User: Which surface of the target does this nanobody cover? The target is a bacterial protein annotated as a transcriptional regulator with an AbiEi antitoxin N-terminal domain.

Target: MKRFDILDLLVKQGNGYLCTSQALKHGVSKPTMAHYVRKRNMERVAHGVYLAEDAWPDTLYQLHLSNSRVIFSHETALMLHGLTEREPHTAYVTVCAGYNASHLRKQGVQVYQDNPNTYQVGIVNVKTFFGNTVLAYDMERTICDIIRSKKTMDIQVFRYAMREYMMNTHKNLLQLAKYARLFHIEPMVRLYTEVLL

Starting nanobody: QVQLQESGGGLVQPGGSLRLSCAASGFSLRKYAMSWVRQAPGEGREWVSDIMGIDGSTFYADSVKGRFTIARDNVKNTLYLLMDSLKSDDTAVYYCARVWSLLFPHGVSAQHWGQGTQVTVSS

Predicted structure:
Amino acid sequence: MKRFDILDLLVKQGNGYLCTSQALKHGVSKPTMAHYVRKRNMERVAHGVYLAEDAWPDTLYQLHLSNSRVIFSHETALMLHGLTEREPHTAYVTVCAGYNASHLRKQGVQVYQDNPNTYQVGIVNVKTFFGNTVLAYDMERTICDIIRSKKTMDIQVFRYAMREYMMNTHKNLLQLAKYARLFHIEPMVRLYTEVLL
Amino acid sequence: QVQLQESGGGLVQPGGSLRLSCAASGFSLRKYAMSWVRQAPGEGREWVSDIMGIDGSTFYADSVKGRFTIARDNVKNTLYLLMDSLKSDDTAVYYCARVWSLLFPHGVSAQHWGQGTQVTVSS
Repeated sequence: MKRFDILDLLVKQGNGYLCTSQALKHGVSKPTMAHYVRKRNMERVAHGVYLAEDAWPDTLYQLHLSNSRVIFSHETALMLHGLTEREPHTAYVTVCAGYNASHLRKQGVQVYQDNPNTYQVGIVNVKTFFGNTVLAYDMERTICDIIRSKKTMDIQVFRYAMREYMMNTHKNLLQLAKYARLFHIEPMVRLYTEVLL
Repeated sequence: QVQLQESGGGLVQPGGSLRLSCAASGFSLRKYAMSWVRQAPGEGREWVSDIMGIDGSTFYADSVKGRFTIARDNVKNTLYLLMDSLKSDDTAVYYCARVWSLLFPHGVSAQHWGQGTQVTVSS
């Protein structure tokens, strides 16, 4: 049962989640994994990802675990940073241009594409509501993203996010200006941060 | 593989009742937020009702509150919509959905959809 002790620890550290790849890194064989999953009555929620019977599912974390190329953006990043009053109806993500996102779109995920030069800019670790770490764009990149996508965004969500960002004590206006230059949207960023709010 | 299969629709007179069923497979229904969403001919989808995962809290659109009841049977892994006092405005295709949101689903976007079941209310 020492192998089960290791797996029990991994599940606890993972807030109820167990990944096959993580178990293998700790020297636990696939047959032992299969026995453990069956004995603990775990649910398979994705390829190589299991959830404890008594654990609450974290759908953003599940998406993150099964899609390493996905960065949470736009409305989802707003929620993760506390810049919206409501949870989005779906997951909002950005992938690098050329990534085949058809499987995500079939699940109702809203997918944005970014070019390789900017795709990785502003990626940070953020905790979900359930305490799991996912990848999202930082607050300043997210502000730039929603400005670039304003025409397709709910105006009330956009206005609330801009207001909350400007009142946020952790805002970094120098970083916002750097991203605004990178995305060639400096006049729009100035408009929404200095004139319309 | 996640599958959702609705049944129980049909033709009913105003004031009548129906029970819709949604058999779920490939996941434990009680762990996820589930919704009923309807779409009338020529219209967009309209959120009807939610049931939250483990705590079982239920929510209803104003248009159906007091007339519809969402429920689930965790043993059968089946979601229900009990519809009473039906009106012509309730005529629509009704979809069962597993939604992304666990806390505030109240919407028409979903991770997985059923195929829908037709409800027609006419005299």

Advisor: It covers mostly loops, with some adjoining helix and strand. The binder's CDR1 lies by target E43 and the loop from A52 to P57, CDR2 meets W56, and CDR3 spans T59, the loop from E87 to A91, Q107 and F130. Numbering is sequential along each chain, not an antibody scheme. All structures and binding outcomes here are computed, not measured.

User: Binder W100 nestles against target T59, L63, T90, A91, Q107 and V109, with hydrogen bonds to T59, T90 and Q107. Which way does W100T move binding?

Advisor: Downward: predicted binding deteriorates, and the variant has no reliable pose. Threonine is probably too small to fill the space the indole occupies, so the start remains the running best.

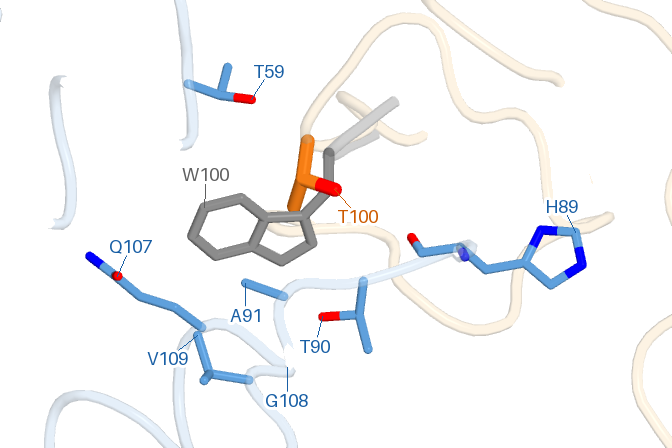
W100T overlaid on the earlier pose near target T59, T90 and V109, with the old side chain gray, the new one orange and target residues blue. Dashes in these pictures mark polar contacts in a single prediction; the text counts only contacts that most of the models share.

User: Binder L103 hydrogen-bonds to target E87 through its own backbone. Should L103F bind worse than the running best?

Advisor: No, it is predicted to bind far better, and it is carried forward. F103 keeps that bond and adds packing against target F129 and F130, likely because its ring suits this aromatic patch. Nearby, binder F104 trades packing on target E87 for a backbone bond to it.

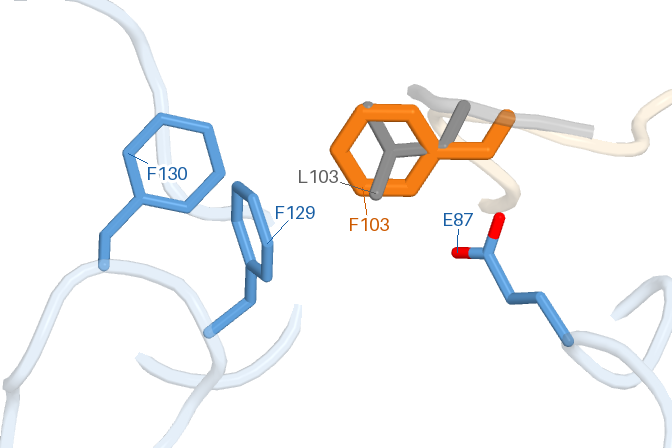
L103F with target E87, F129 and F130.

User: Binder L102 now rests on target T59 and F130, its backbone bonded to E87. Would you expect L102Q to loosen the hold?

Advisor: No, it tightens the predicted hold and joins the running best. Q102 preserves those contacts and adds hydrogen bonds to the target's T59 side chain and the backbone of P57 and T59. The amide seems to satisfy polar groups that leucine cannot.

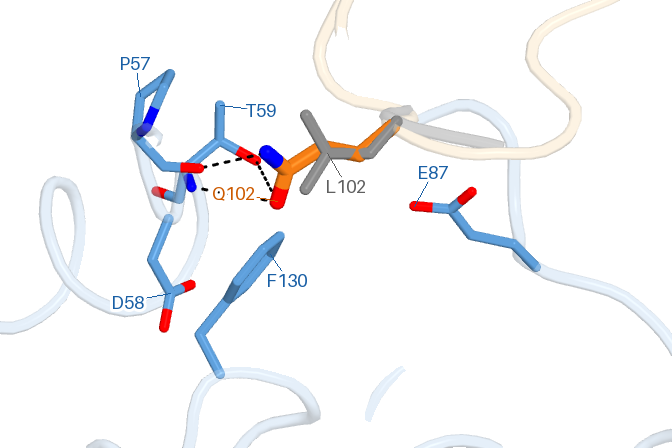
L102Q with target P57, T59, E87 and F130.

User: Binder S28 only grazes target E43, as binder P105 does target H89. Where does S28T/P105S stand?

Advisor: Ahead of the running best in predicted binding, so both mutations stay. Each new residue still only brushes the same neighbor, while binder F104 gains packing on target R86 and binder S101 and F103 lose theirs on E87. These contacts don't explain the gain, and neither mutation can be credited alone.

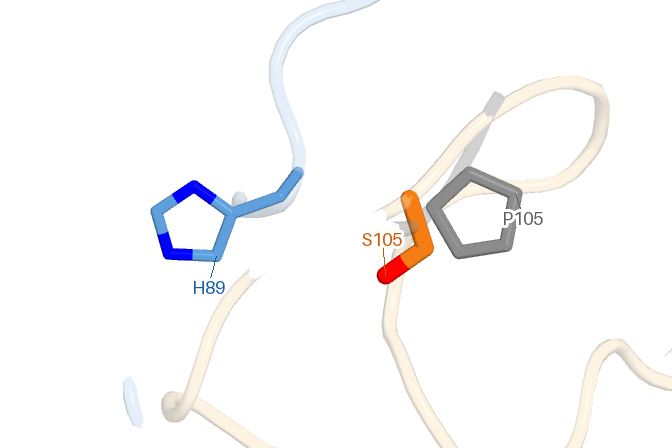
P105S beside target H89.

User: Binder S101 hydrogen-bonds to the target backbone at P88 and H89. Is binding better or worse after S101Y?

Advisor: Better, by the prediction, making this the running best. Y101 gives up those bonds to lie against target E87 and H89, and binder F103 and S105 gain contacts with E87. A broad ring may help seat CDR3 along this target loop.

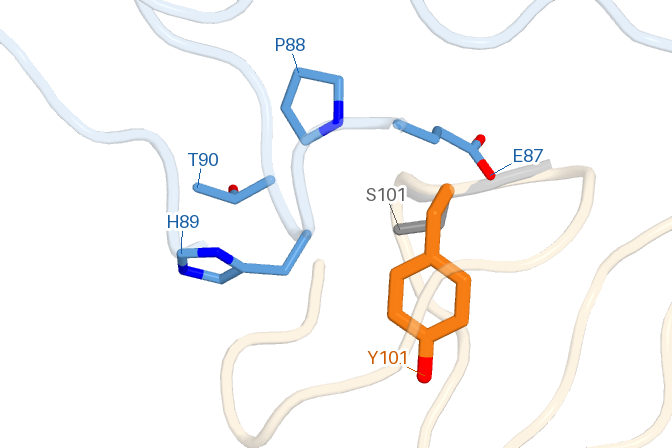
S101Y with target E87, P88, H89 and T90.

User: Binder D55 has no consistent target contact, and binder A110 just brushes target Q107 and G108. Is D55Y/A110V a gain-of-binding variant?

Advisor: No, it is predicted to lose a great deal of binding and is dropped. No dependable pose emerges. Added bulk might disturb the loops, but this trial cannot separate the two mutations.

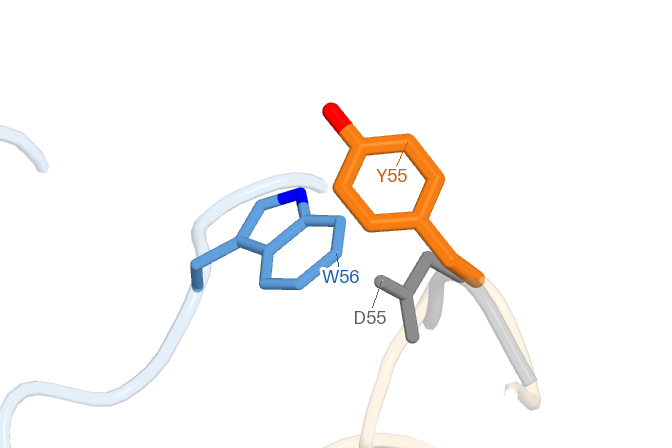
D55Y overlaid on the earlier pose near target W56.

User: Binder F27 hardly reaches target E43, while binder Q102 bonds to target P57, T59 and E87 and leans on F130. In which direction does F27N/Q102T take binding?

Advisor: Sharply downward in the prediction, so neither is kept. N27 only skims target E43 and E53, and T102 retains just the F130 packing. Threonine is probably too short for glutamine's hydrogen bonds, though F27N may contribute, since binder T28 also loses a bond to target E43.

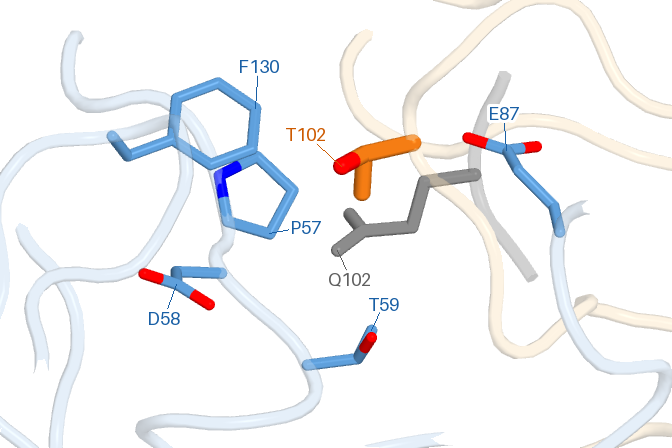
Q102T with target P57, T59, E87 and F130.

User: Binder Y101 lies against target E87 and H89. Should Y101R bind worse than the running best?

Advisor: Yes, it is predicted to bind far worse, and tyrosine stays. R101 touches both residues and even bonds to the E87 backbone, but binder S105 loses packing and a hydrogen bond there. A flexible, charged chain may support the loop less well than a ring, despite the nearby acid.

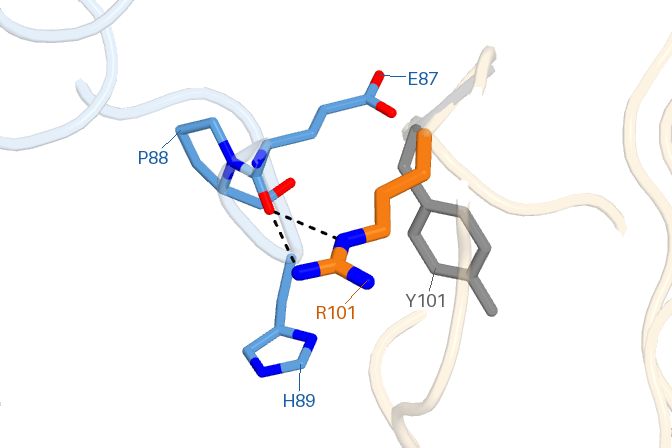
Y101R with target E87, P88 and H89.

User: Binder W100 sits against target T59, L63, T90 and V109 and bonds to the Q107 backbone. Binder F104 contacts target R86 and E87. Would W100F/F104Y loosen the hold?

Advisor: Yes, the modelled hold loosens greatly, and the pair is rejected. F100 stays in the site but loses the T59 and L63 packing and the Q107 bond, while Y104 makes no lasting target contact. Either mutation could be responsible.

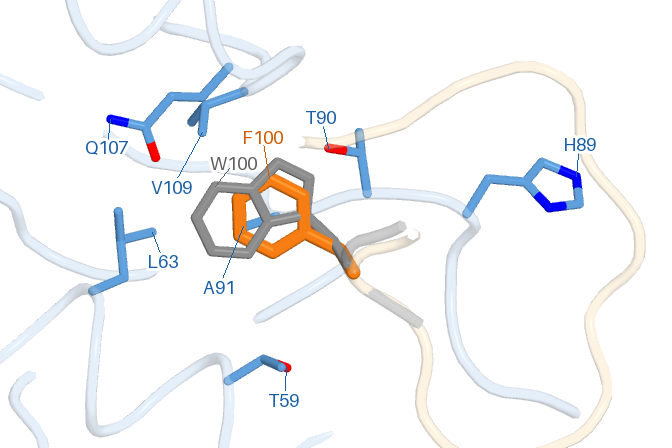
W100F, from the double mutant, with target T59, L63, T90 and Q107.

User: Binder K31 hydrogen-bonds to the target backbone at A52, E53 and A55 and rests on P57. Where does K31T stand relative to the running best?

Advisor: Far behind in predicted binding, with no trustworthy pose, so lysine stays. Its long chain likely delivers a positive charge to a cluster of backbone carbonyls that threonine cannot reach.

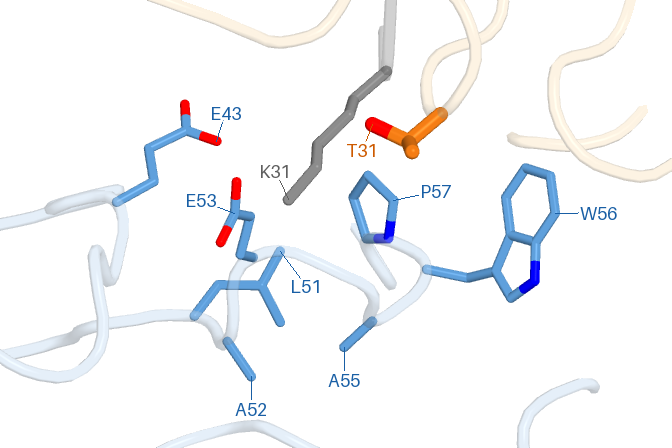
K31T with target A52, E53, A55 and P57.

User: Back at binder W100, with its packing on target T59, L63, T90 and V109, would binding be better or worse after W100N?

Advisor: Much worse, the prediction says, so it is discarded. The binder cannot be placed with confidence. Like threonine, asparagine is presumably too small and polar for this partly hydrophobic site.

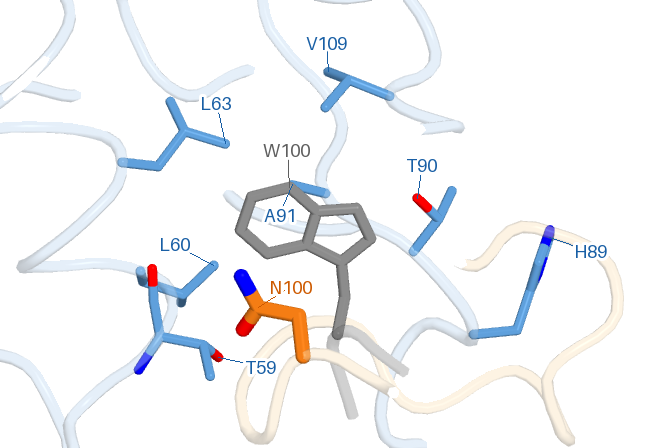
W100N overlaid on the earlier pose near target T59, L63, T90 and V109.

User: Binder Y32 hydrogen-bonds to target E43 and lies on P57. Should Y32I count as a gain of binding?

Advisor: No, it is a large predicted loss, and Y32 is retained. The variant's pose is uncertain, but isoleucine lacks both a hydroxyl for the glutamate and a flat ring for the proline, and either could matter.

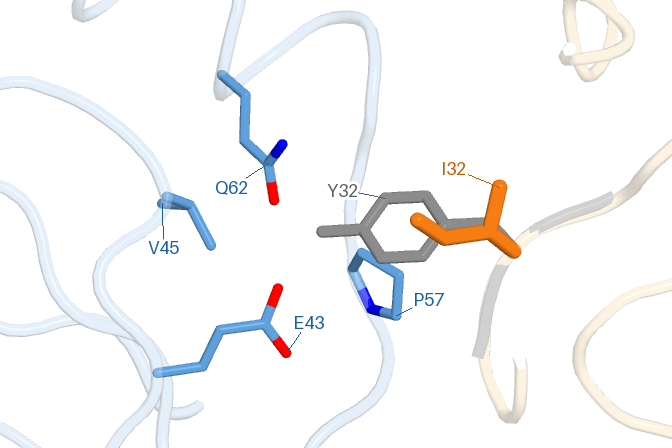
Y32I overlaid on the earlier pose near target E43, V45, P57 and Q62.

User: Binder Q102 has its hydrogen bonds to target P57 and T59, plus contacts with E87 and F130. Which way does binding go if Q102L restores the leucine?

Advisor: Steeply downward, as computed, so glutamine stays. L102 keeps the E87 bond and F130 packing but loses P57 and T59, and neighboring binder F103 and S105 shed contacts too. This supports the idea that the position needs glutamine's reach and polar tip together.

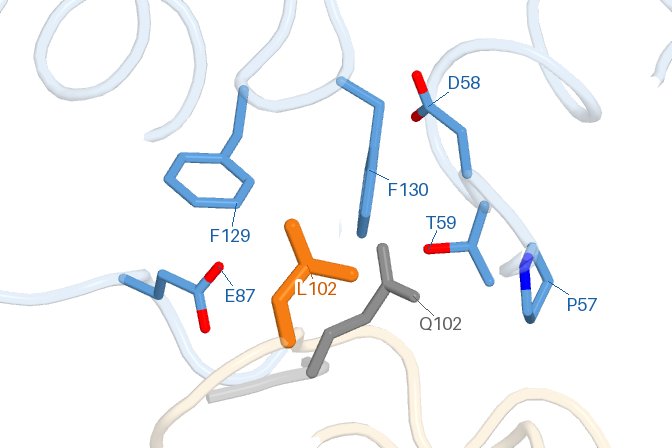
Q102L with target P57, T59, E87 and F130.

User: Binder F27 grazes target E43, and binder F104 rests on target R86 and E87, its backbone bonded to E87. Should F27Y/F104Q bind worse than the running best?

Advisor: Yes, far worse by the prediction, and it is set aside. Y27 remains marginal, and Q104 scarcely meets R86 or E87, although binder H106 gains a bond to R86. Losing the phenyl ring's packing is a plausible cause, but F27Y cannot be excluded.

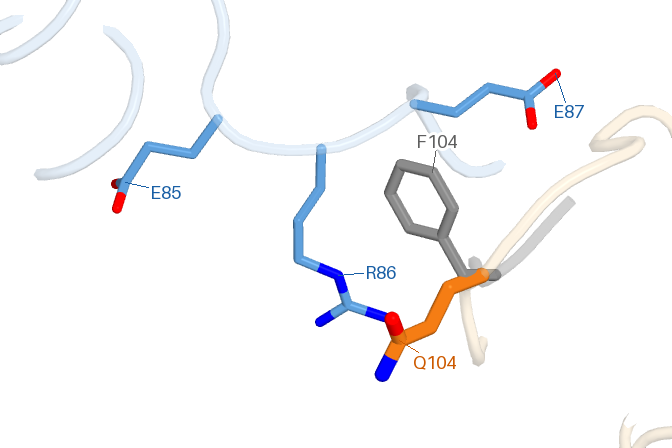
F104Q with target E85, R86 and E87.

User: Binder W100 reaches both target L63 and the Q107 backbone. Would you expect W100F alone to loosen the hold?

Advisor: Yes, the predicted hold is much looser, so tryptophan stays. F100 touches target T59, T90 and A91 but loses L63, V109 and the Q107 bond. This mutation is damaging even without F104Y, probably because the site rewards the indole's size and its NH donor.

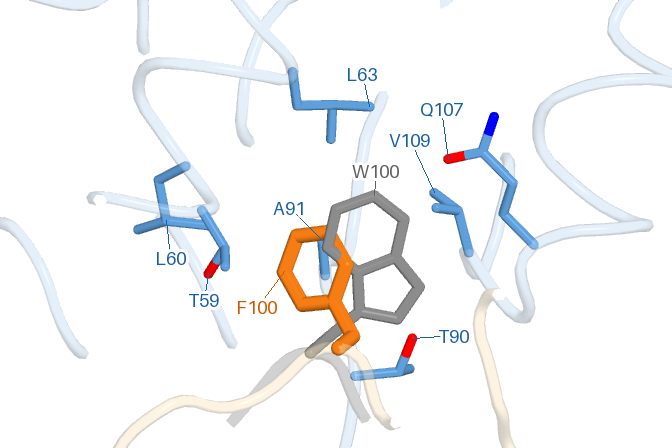
W100F with target T59, L63, Q107 and V109.

User: Binder A110 makes only glancing contact with target Q107 and G108. Where does A110T stand?

Advisor: Far behind the running best in predicted binding, so it is not kept. There is no reliable pose, and alanine's faint contacts don't account for the loss. A branched side chain might distort CDR3.

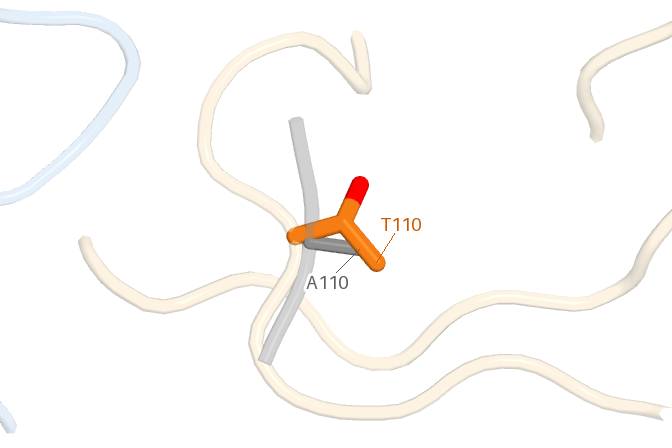
A110T overlaid on the earlier pose, with no target residue close enough to draw.

User: And with that same alanine at the edge of target Q107 and G108, is binding better or worse after A110Y?

Advisor: Much worse in the prediction, again without a credible pose, and alanine remains. Threonine and tyrosine each hurt alone, which suggests the binder's own loop has little room here. That could also explain D55Y/A110V, without clearing D55Y.

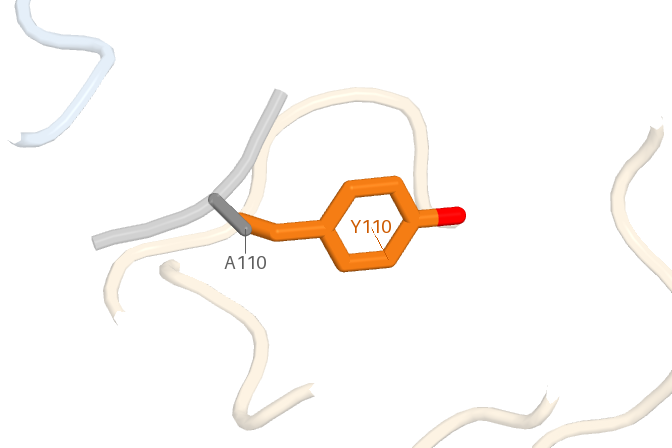
A110Y, with no target residue close enough to draw.

User: Which design is best overall?

Advisor: The one carrying S28T/S101Y/L102Q/L103F/P105S, which has a confidently modelled interface and is predicted to bind far better than the start.

Its sequence: QVQLQESGGGLVQPGGSLRLSCAASGFTLRKYAMSWVRQAPGEGREWVSDIMGIDGSTFYADSVKGRFTIARDNVKNTLYLLMDSLKSDDTAVYYCARVWYQFFSHGVSAQHWGQGTQVTVSS

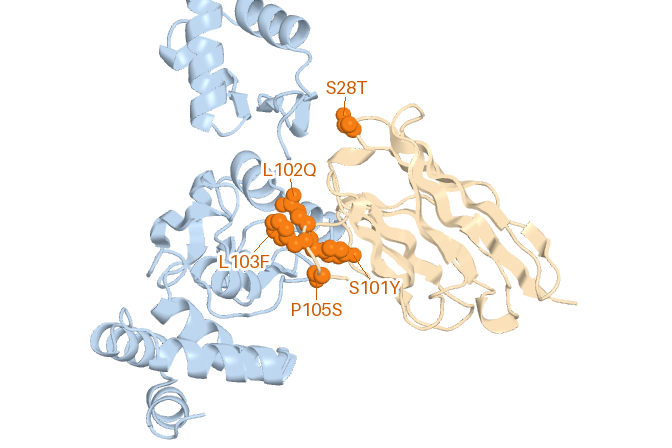
The whole final complex, with the target pale blue, the binder pale orange and side chains that differ from the start as orange spheres.

User: What does this target want from a binder?

Advisor: The predictions favor a CDR3 rich in aromatic rings around one well-placed polar residue. Binder W100 fills the site lined by target T59, L63, T90 and V109, Y101 covers target E87 and H89, and F103 meets target F129 and F130. Between them, binder Q102 supplies a long amide for target P57 and T59. The binder backbone from 102 to 105 hydrogen-bonds to target E87, and phenylalanine at 104 looks useful, though it is only changed alongside other mutations.

In CDR1, they favor lysine at 31 for the target's backbone carbonyls and tyrosine at 32 for target E43 and P57. Binder T28 and S105 bond to target E43 and E87 respectively in the final model, but their benefit is seen only as a pair.

They argue against smaller residues at binder position 100, arginine at 101, leucine at 102, threonine at 31 and isoleucine at 32, and against enlarging A110, even though it hardly meets the target.